The target is a dienelactone hydrolase domain-containing protein from Agaricomycetes.

Target sequence: MRKNIKHTWSGYCFGAPFVMDLCAAGSVVAGALAHPAFIDESHFEKLEGPLLLSCPEDDFTFPHAARRRAEDIMVSRKCTYYFQVFSGVKHGFAVRGDPDIETERWAKEESARGIKEWFDRFTA

Starting nanobody, numbered sequentially: QVQLVETGGGLVQAGGSLRLSCAASGNIDSFLGMGWYRQAPGKQRELVAAIYRDDSLEYADSVQGRFTISRDNAKNAVYLQMNSLTPEDTAVYFCNARRHRDDYGLSVEEYWGQGTQVTVSS

Structure prediction before any mutation:
Amino acid sequence: MRKNIKHTWSGYCFGAPFVMDLCAAGSVVAGALAHPAFIDESHFEKLEGPLLLSCPEDDFTFPHAARRRAEDIMVSRKCTYYFQVFSGVKHGFAVRGDPDIETERWAKEESARGIKEWFDRFTA
Amino acid sequence: QVQLVETGGGLVQAGGSLRLSCAASGNIDSFLGMGWYRQAPGKQRELVAAIYRDDSLEYADSVQGRFTISRDNAKNAVYLQMNSLTPEDTAVYFCNARRHRDDYGLSVEEYWGQGTQVTVSS
Repeated sequence: MRKNIKHTWSGYCFGAPFVMDLCAAGSVVAGALAHPAFIDESHFEKLEGPLLLSCPEDDFTFPHAARRRAEDIMVSRKCTYYFQVFSGVKHGFAVRGDPDIETERWAKEESARGIKEWFDRFTA
Repeated sequence: QVQLVETGGGLVQAGGSLRLSCAASGNIDSFLGMGWYRQAPGKQRELVAAIYRDDSLEYADSVQGRFTISRDNAKNAVYLQMNSLTPEDTAVYFCNARRHRDDYGLSVEEYWGQGTQVTVSS
């Protein structure tokens, strides 16, 4: 029997639309994004199932105003979500964060921990 | 209006190398980044590599260590150096660019090139 494991993409800007599409189709039990790029309002309007967003404070691909708009949509639709925003880090932090810089190390590790715990919550 | 033009595709033997080029013309203000996708017959189009405005890079796992994306800002061009090619790399390779259309940054406008064929023979 094939093992039915659900994953998320973290650390990929370009992978975010794919995860959002999987959520909208009901193909995952939970999704998670890290420093997401190339997503738009329709992704949040179609969102089904739980979504974690792990975001740096400063991200030209998903800036502050986009984060606020995305949350507004998810609140109005009563989505199940978890929105992390890490100060002092930038786009790519979840993959390319420098482990020798305390702020970057902590944010990278906390992002990974949060995603694991999110998936554990919905796969137990 | 934006045009993306790919060059550099062709036929190569396994183990060989190719270098793809993509030049952007037209209104390129506010591009977030440029990249390469590929599509083999009967398969979904997949990301290969991307380079963003802040010089951060992303690679598909299947090409990590073999392919290198780079950019020439003066020419508004990106390049994909493909080394150690295998028949599984055979596909049409497309140049892609993306930008935000709105002030909030929650809308995406995409541009695609026509594609260039890469064929890797065994």

All structures and binding outcomes here are computed, not measured.

Q: The binder's D54, in CDR2, rests against target F60, while S107, in CDR3, grazes target I39 and D40. What do D54->S and S107->M do?

A: They are predicted to impair binding severely. No reliable pose emerges, so contacts cannot explain why.

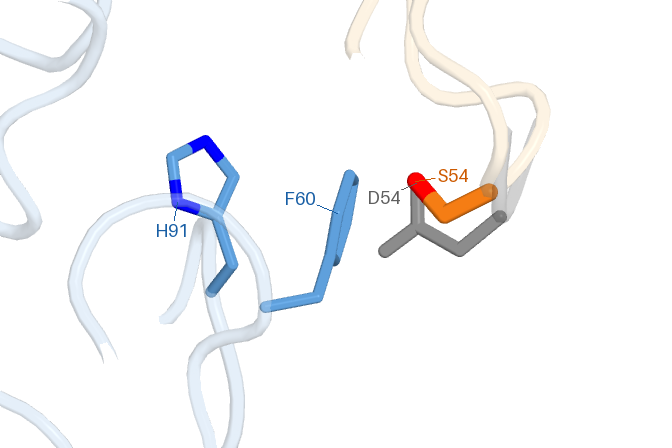
D54->S near target F60 and H91, with the old side chain gray, the new orange and target residues blue. Each close-up shows one of several predicted models, with close polar atoms joined by dashes; the description keeps to bonds found in a majority of the models.

Q: CDR3's L106 nestles among target I39, D40, E41, F44, F62, A66, R69 and A70, sharing a backbone hydrogen bond with E41. What about L106->Y, with S107->G next door?

A: The pair greatly underperforms in silico and has no dependable pose. Tyrosine may crowd the pocket, or glycine may loosen the loop.

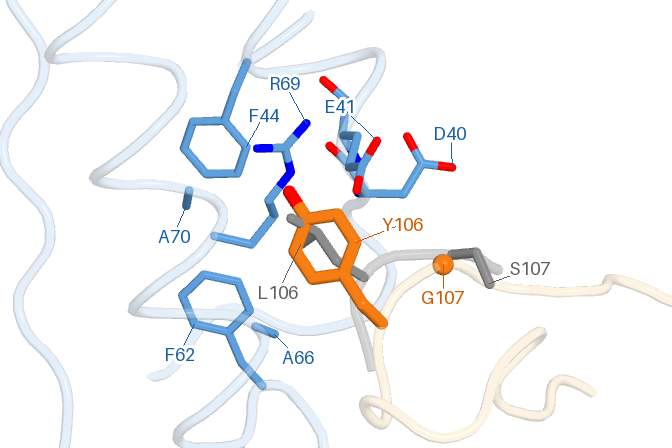
L106->Y and S107->G near target E41, F44 and F62.

Q: CDR3's R98 and V108 both lean on target F38. How do R98->L and V108->Y fare?

A: The calculation disfavors them, leaving the binder's placement uncertain. Either new shape might fit that ring less well.

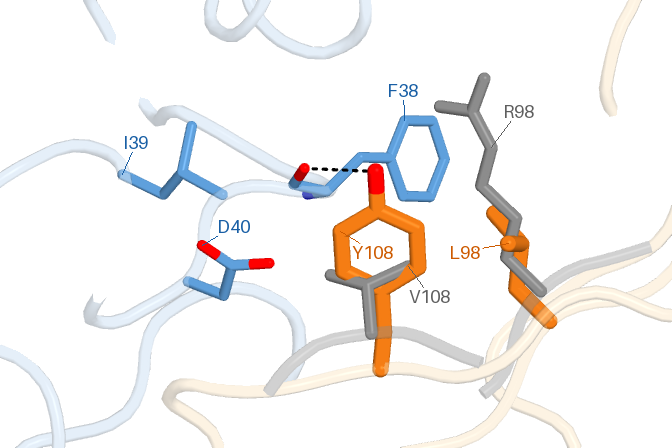
R98->L and V108->Y beside target F38, I39 and D40.

Q: CDR1's L32 contacts target F38 and F60, and CDR3's G105 skims target T61, P63 and A66. What follows L32->I and G105->Q?

A: Predicted binding weakens, with no trustworthy pose to inspect. Glutamine may restrict a turn that glycine allows.

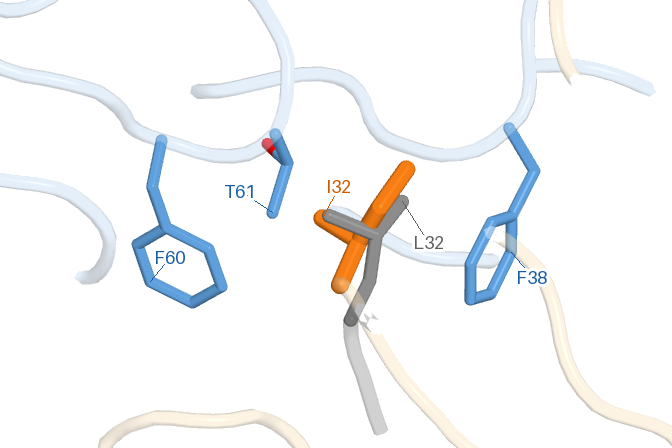
L32->I beside target F38, F60 and T61.

Q: Suppose L32->M alters the contact with target F38 and F60, and L106->K replaces the pocket leucine?

A: This step is strongly disfavored by the calculation. The pose is unresolved, but burying a charge near target F44 and F62 is probably costly.

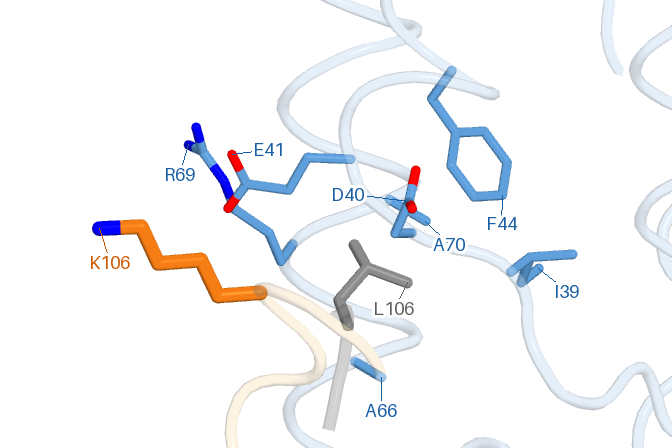
L106->K, overlaid on the parent's pose, near target E41, F44 and R69.

Q: CDR2's Y59 has no lasting target contact. CDR3's Y104 touches target A65 and shares a backbone hydrogen bond with A66. What comes of Y59->S and Y104->I?

A: The variant outperforms the start in silico and becomes the parent for the next step. I104 keeps both interactions and adds target R69, perhaps fitting against arginine's hydrocarbon stretch. Y59->S may also contribute indirectly.

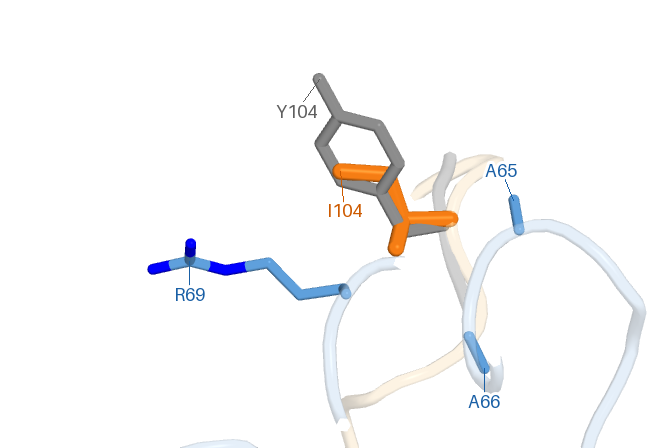
Y104->I beside target A65, A66 and R69.

Q: With the binder's R98 on target F38 and its L106 in the pocket, what do R98->N and L106->D bring?

A: They bring a large predicted loss and no credible pose. Aspartate plausibly suits neither the hydrophobic lining nor the target's acidic D40 and E41, though N98 may share the blame.

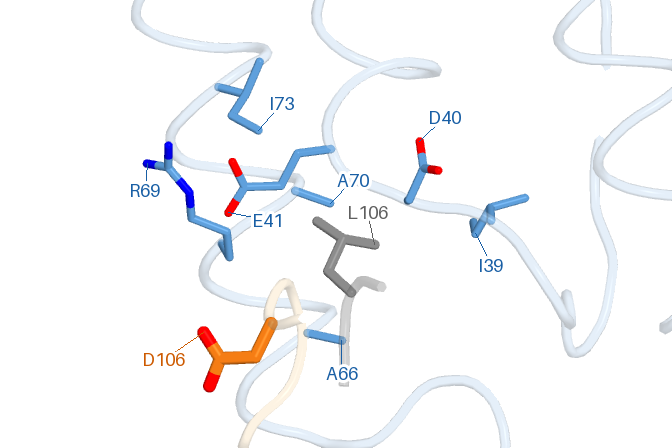
L106->D, overlaid on the parent's pose, near target D40, E41 and R69.

Q: In this parent, CDR2's Y52 touches target F38, and the binder's L32 touches F38 and F60. What about L32->I with Y52->L?

A: Binding is predicted to improve, and both replacements carry forward. I32 adds target T61, L52 reaches target F14, F38 and F60, and the binder's A50 now meets F14. Compact aliphatic side chains may settle better among these rings. L32->I also appears in a disfavored pair, so its own effect is unclear.

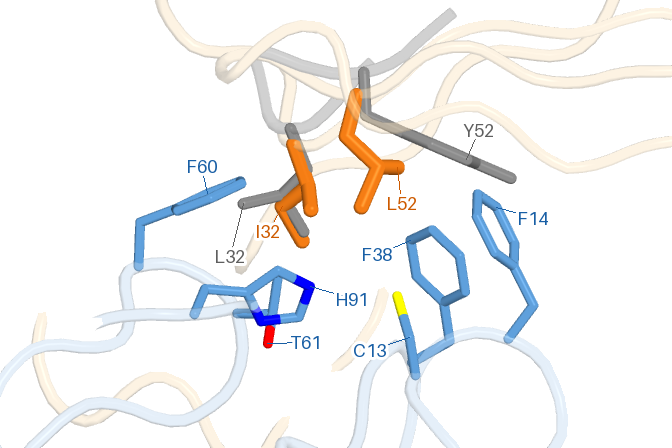
L32->I and Y52->L among target F14, F38 and F60.

Q: The binder's D54 now forms a salt bridge with target R96 besides touching F60, and its G105 still skims target T61, P63 and A66. How do D54->S and G105->L fare?

A: They fall far below the parent in silico. S54 loses the bridge. L105 takes over target A65, while the binder's I104 loses that contact and its bond to target A66, suggesting that added bulk displaces CDR3.

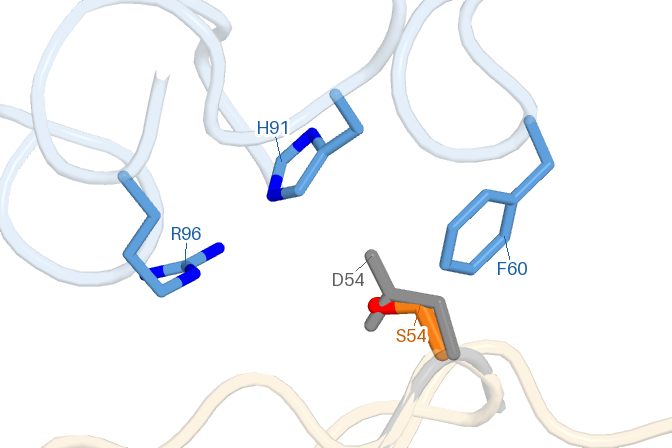
D54->S near target F60, H91 and R96.

Q: What if L52->M replaces the leucine among target F14, F38 and F60, and D54->N neutralizes the partner of target R96?

A: Predicted binding is essentially unchanged, and the parent stays. The ring contacts persist, but R96 loses both the salt bridge and a hydrogen bond from the binder's S56. Those polar links appear dispensable, unless methionine compensates.

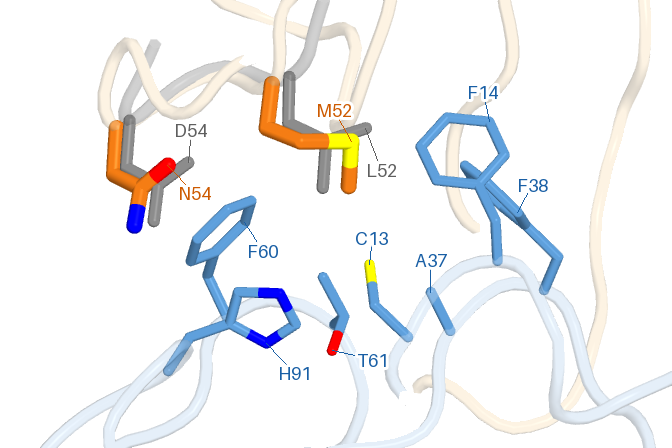
L52->M and D54->N near target F14, F38 and F60.

Q: CDR2's A50 touches target F14, and CDR3's L106 fills the pocket. What happens with A50->F and L106->N?

A: The pair underperforms in silico. F50 gains target F38, and N106 hydrogen-bonds to target E41, but its packing shrinks to E41 and R69. The gains probably cannot repay the lost hydrophobic burial.

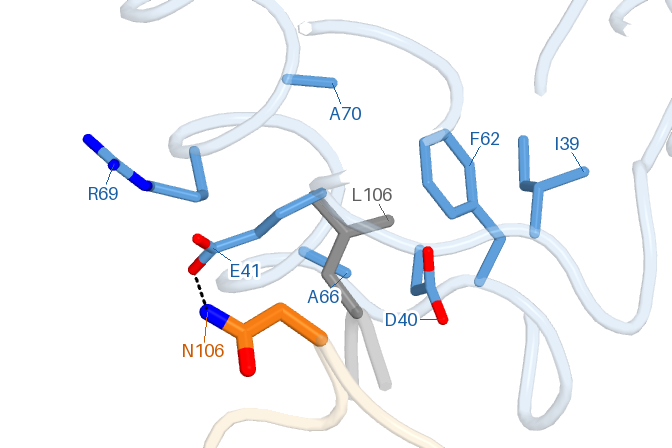
L106->N near target E41, F62 and R69.

Q: CDR2's L57 only brushes target F14. What does L57->N do alongside L106->I, which swaps the pocket leucine for its isomer?

A: The calculation strongly disfavors them. N57 still brushes F14, but I106 retains only target E41 and R69, and polar links to target R96 and T61 disappear. Branching next to the backbone may prevent isoleucine from seating deeply.

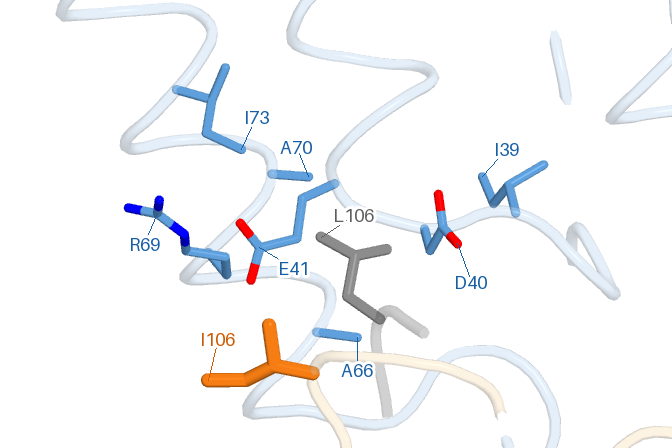
L106->I near target E41, A66 and R69.

Q: The binder's L52 lies among target F14, F38 and F60, and its neighbor R53 against F60. What about L52->P with R53->K?

A: Predicted binding drops sharply. K53 keeps F60, but P52 gives up F14 and F38. Proline's short reach and constrained backbone may be responsible.

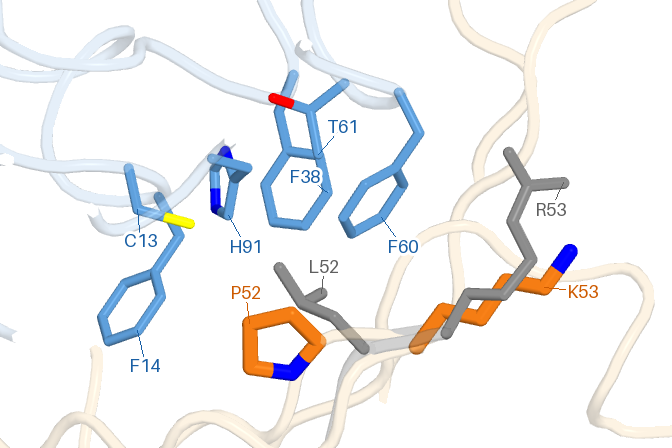
L52->P and R53->K near target F14, F38 and F60.

Q: How does the parent respond to L106->T in the pocket and S107->A at its rim, by target I39 and D40?

A: The variant underperforms badly in silico. T106 contacts only target A65, and the binder's I104 loses target A66 and R69. The loop seems to shift without its leucine anchor.

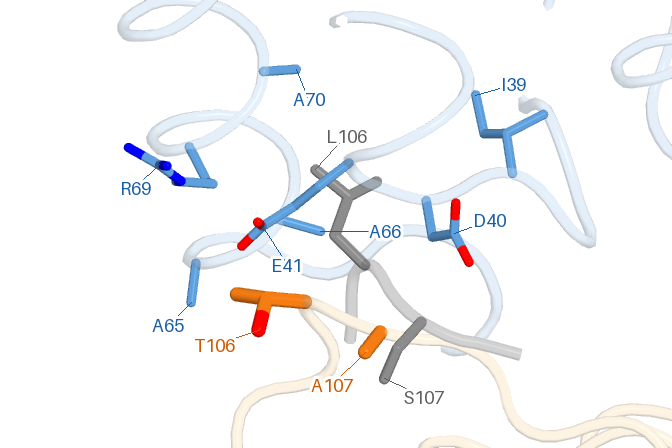
L106->T and S107->A near target D40, A65 and R69.

Q: In CDR2, R53 meets target F60 and E58 meets target F14. What do R53->Q and E58->V do?

A: They are predicted to impair binding greatly. Both ring contacts survive, while the binder's D54 and S56 lose target R96. Those links also vanish in the neutral step containing D54->N, so the contacts leave this drop largely unexplained.

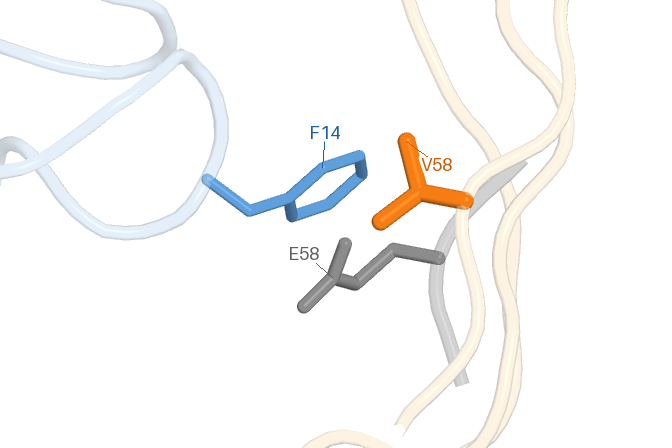
E58->V beside target F14.

Q: CDR1's G33 makes no consistent target contact, while CDR3's R98 rests on target F38. What comes of G33->S and R98->K?

A: The calculation favors the pair, which enters the parent. S33 and K98 both touch F38, though the binder's L52 lets go of it. Serine may fill a small gap beside the ring, but its effect cannot be separated from lysine's.

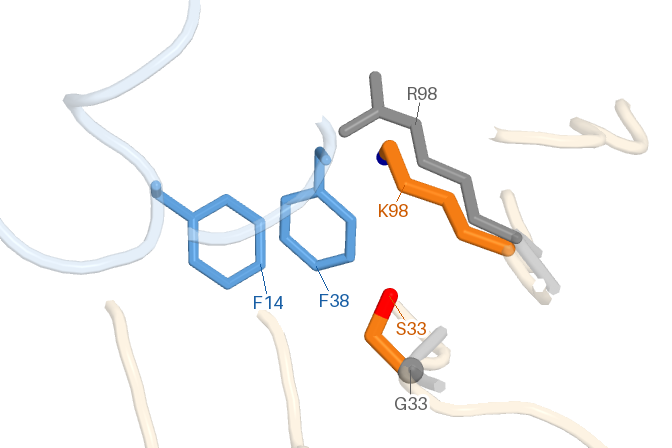
G33->S and R98->K near target F14 and F38.

Q: What if A50->V enlarges the side chain on target F14 while L106->A shortens the one in the pocket?

A: Modelled binding suffers heavily. A106 keeps only target E41, backbone bond included, and the binder's V50 and L52 both lose F14. That bond apparently cannot make up for the missing packing.

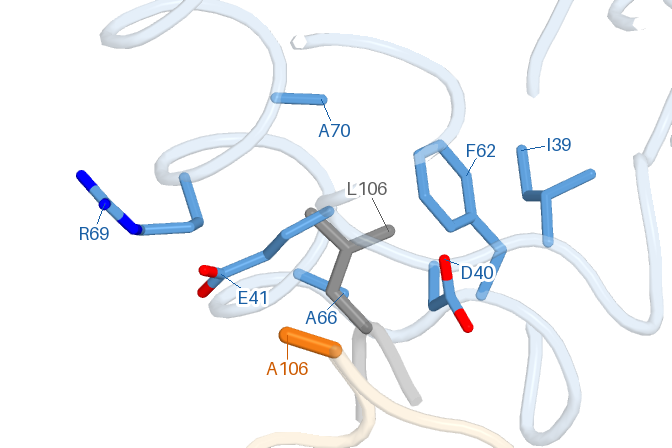
L106->A near target E41, F62 and A70.

Q: The binder's R53 touches target F60, and its I104 touches target A65 and R69. How do R53->H and I104->R fare?

A: They underperform the parent in silico. H53 keeps F60, while R104 holds the backbone bond to target A66 but loses both packing contacts, possibly through repulsion from the positively charged R69.

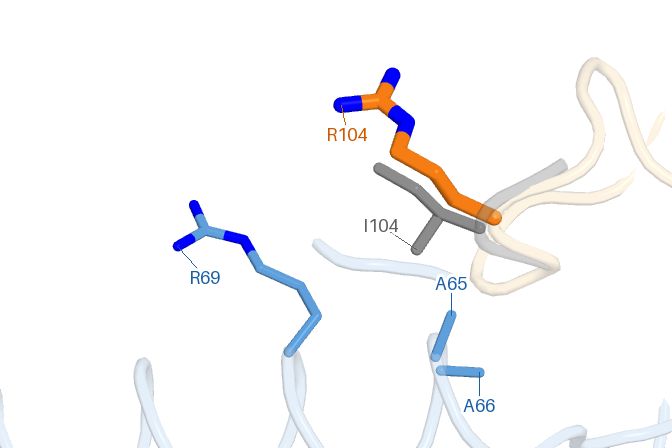
I104->R beside target A65, A66 and R69.

The best design carries L32->I, G33->S, Y52->L, Y59->S, R98->K and Y104->I. It far outperforms the start in silico, with a confidently modelled interface.

Final sequence: QVQLVETGGGLVQAGGSLRLSCAASGNIDSFISMGWYRQAPGKQRELVAAILRDDSLESADSVQGRFTISRDNAKNAVYLQMNSLTPEDTAVYFCNAKRHRDDIGLSVEEYWGQGTQVTVSS

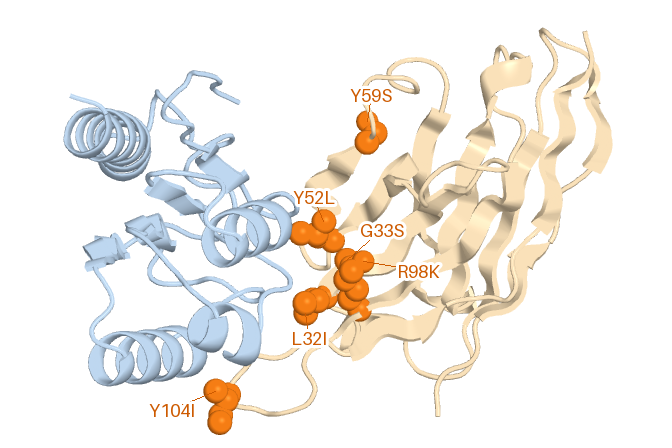
The final complex, with the target pale blue, the binder pale orange and side chains differing from the start as orange spheres.

The predictions most consistently favor leucine at binder position 106, in the pocket by target F44 and F62. Every alternative tried, whether aromatic, charged, polar, smaller or differently branched, is disfavored, although each comes with a second replacement. Nearby, they favor isoleucine at 104 against target A65 and R69, and glycine at 105.

Around target F14, F38 and F60, the favored binder has aliphatic side chains at 32 and 52, small ones at 33 and 50, and lysine at 98, and it retains R53, D54, E58 and V108. Methionine at 52 with asparagine at 54 is tolerated. The paired results argue against proline at 52, arginine at 104, bulk at 105 and, above all, giving up L106.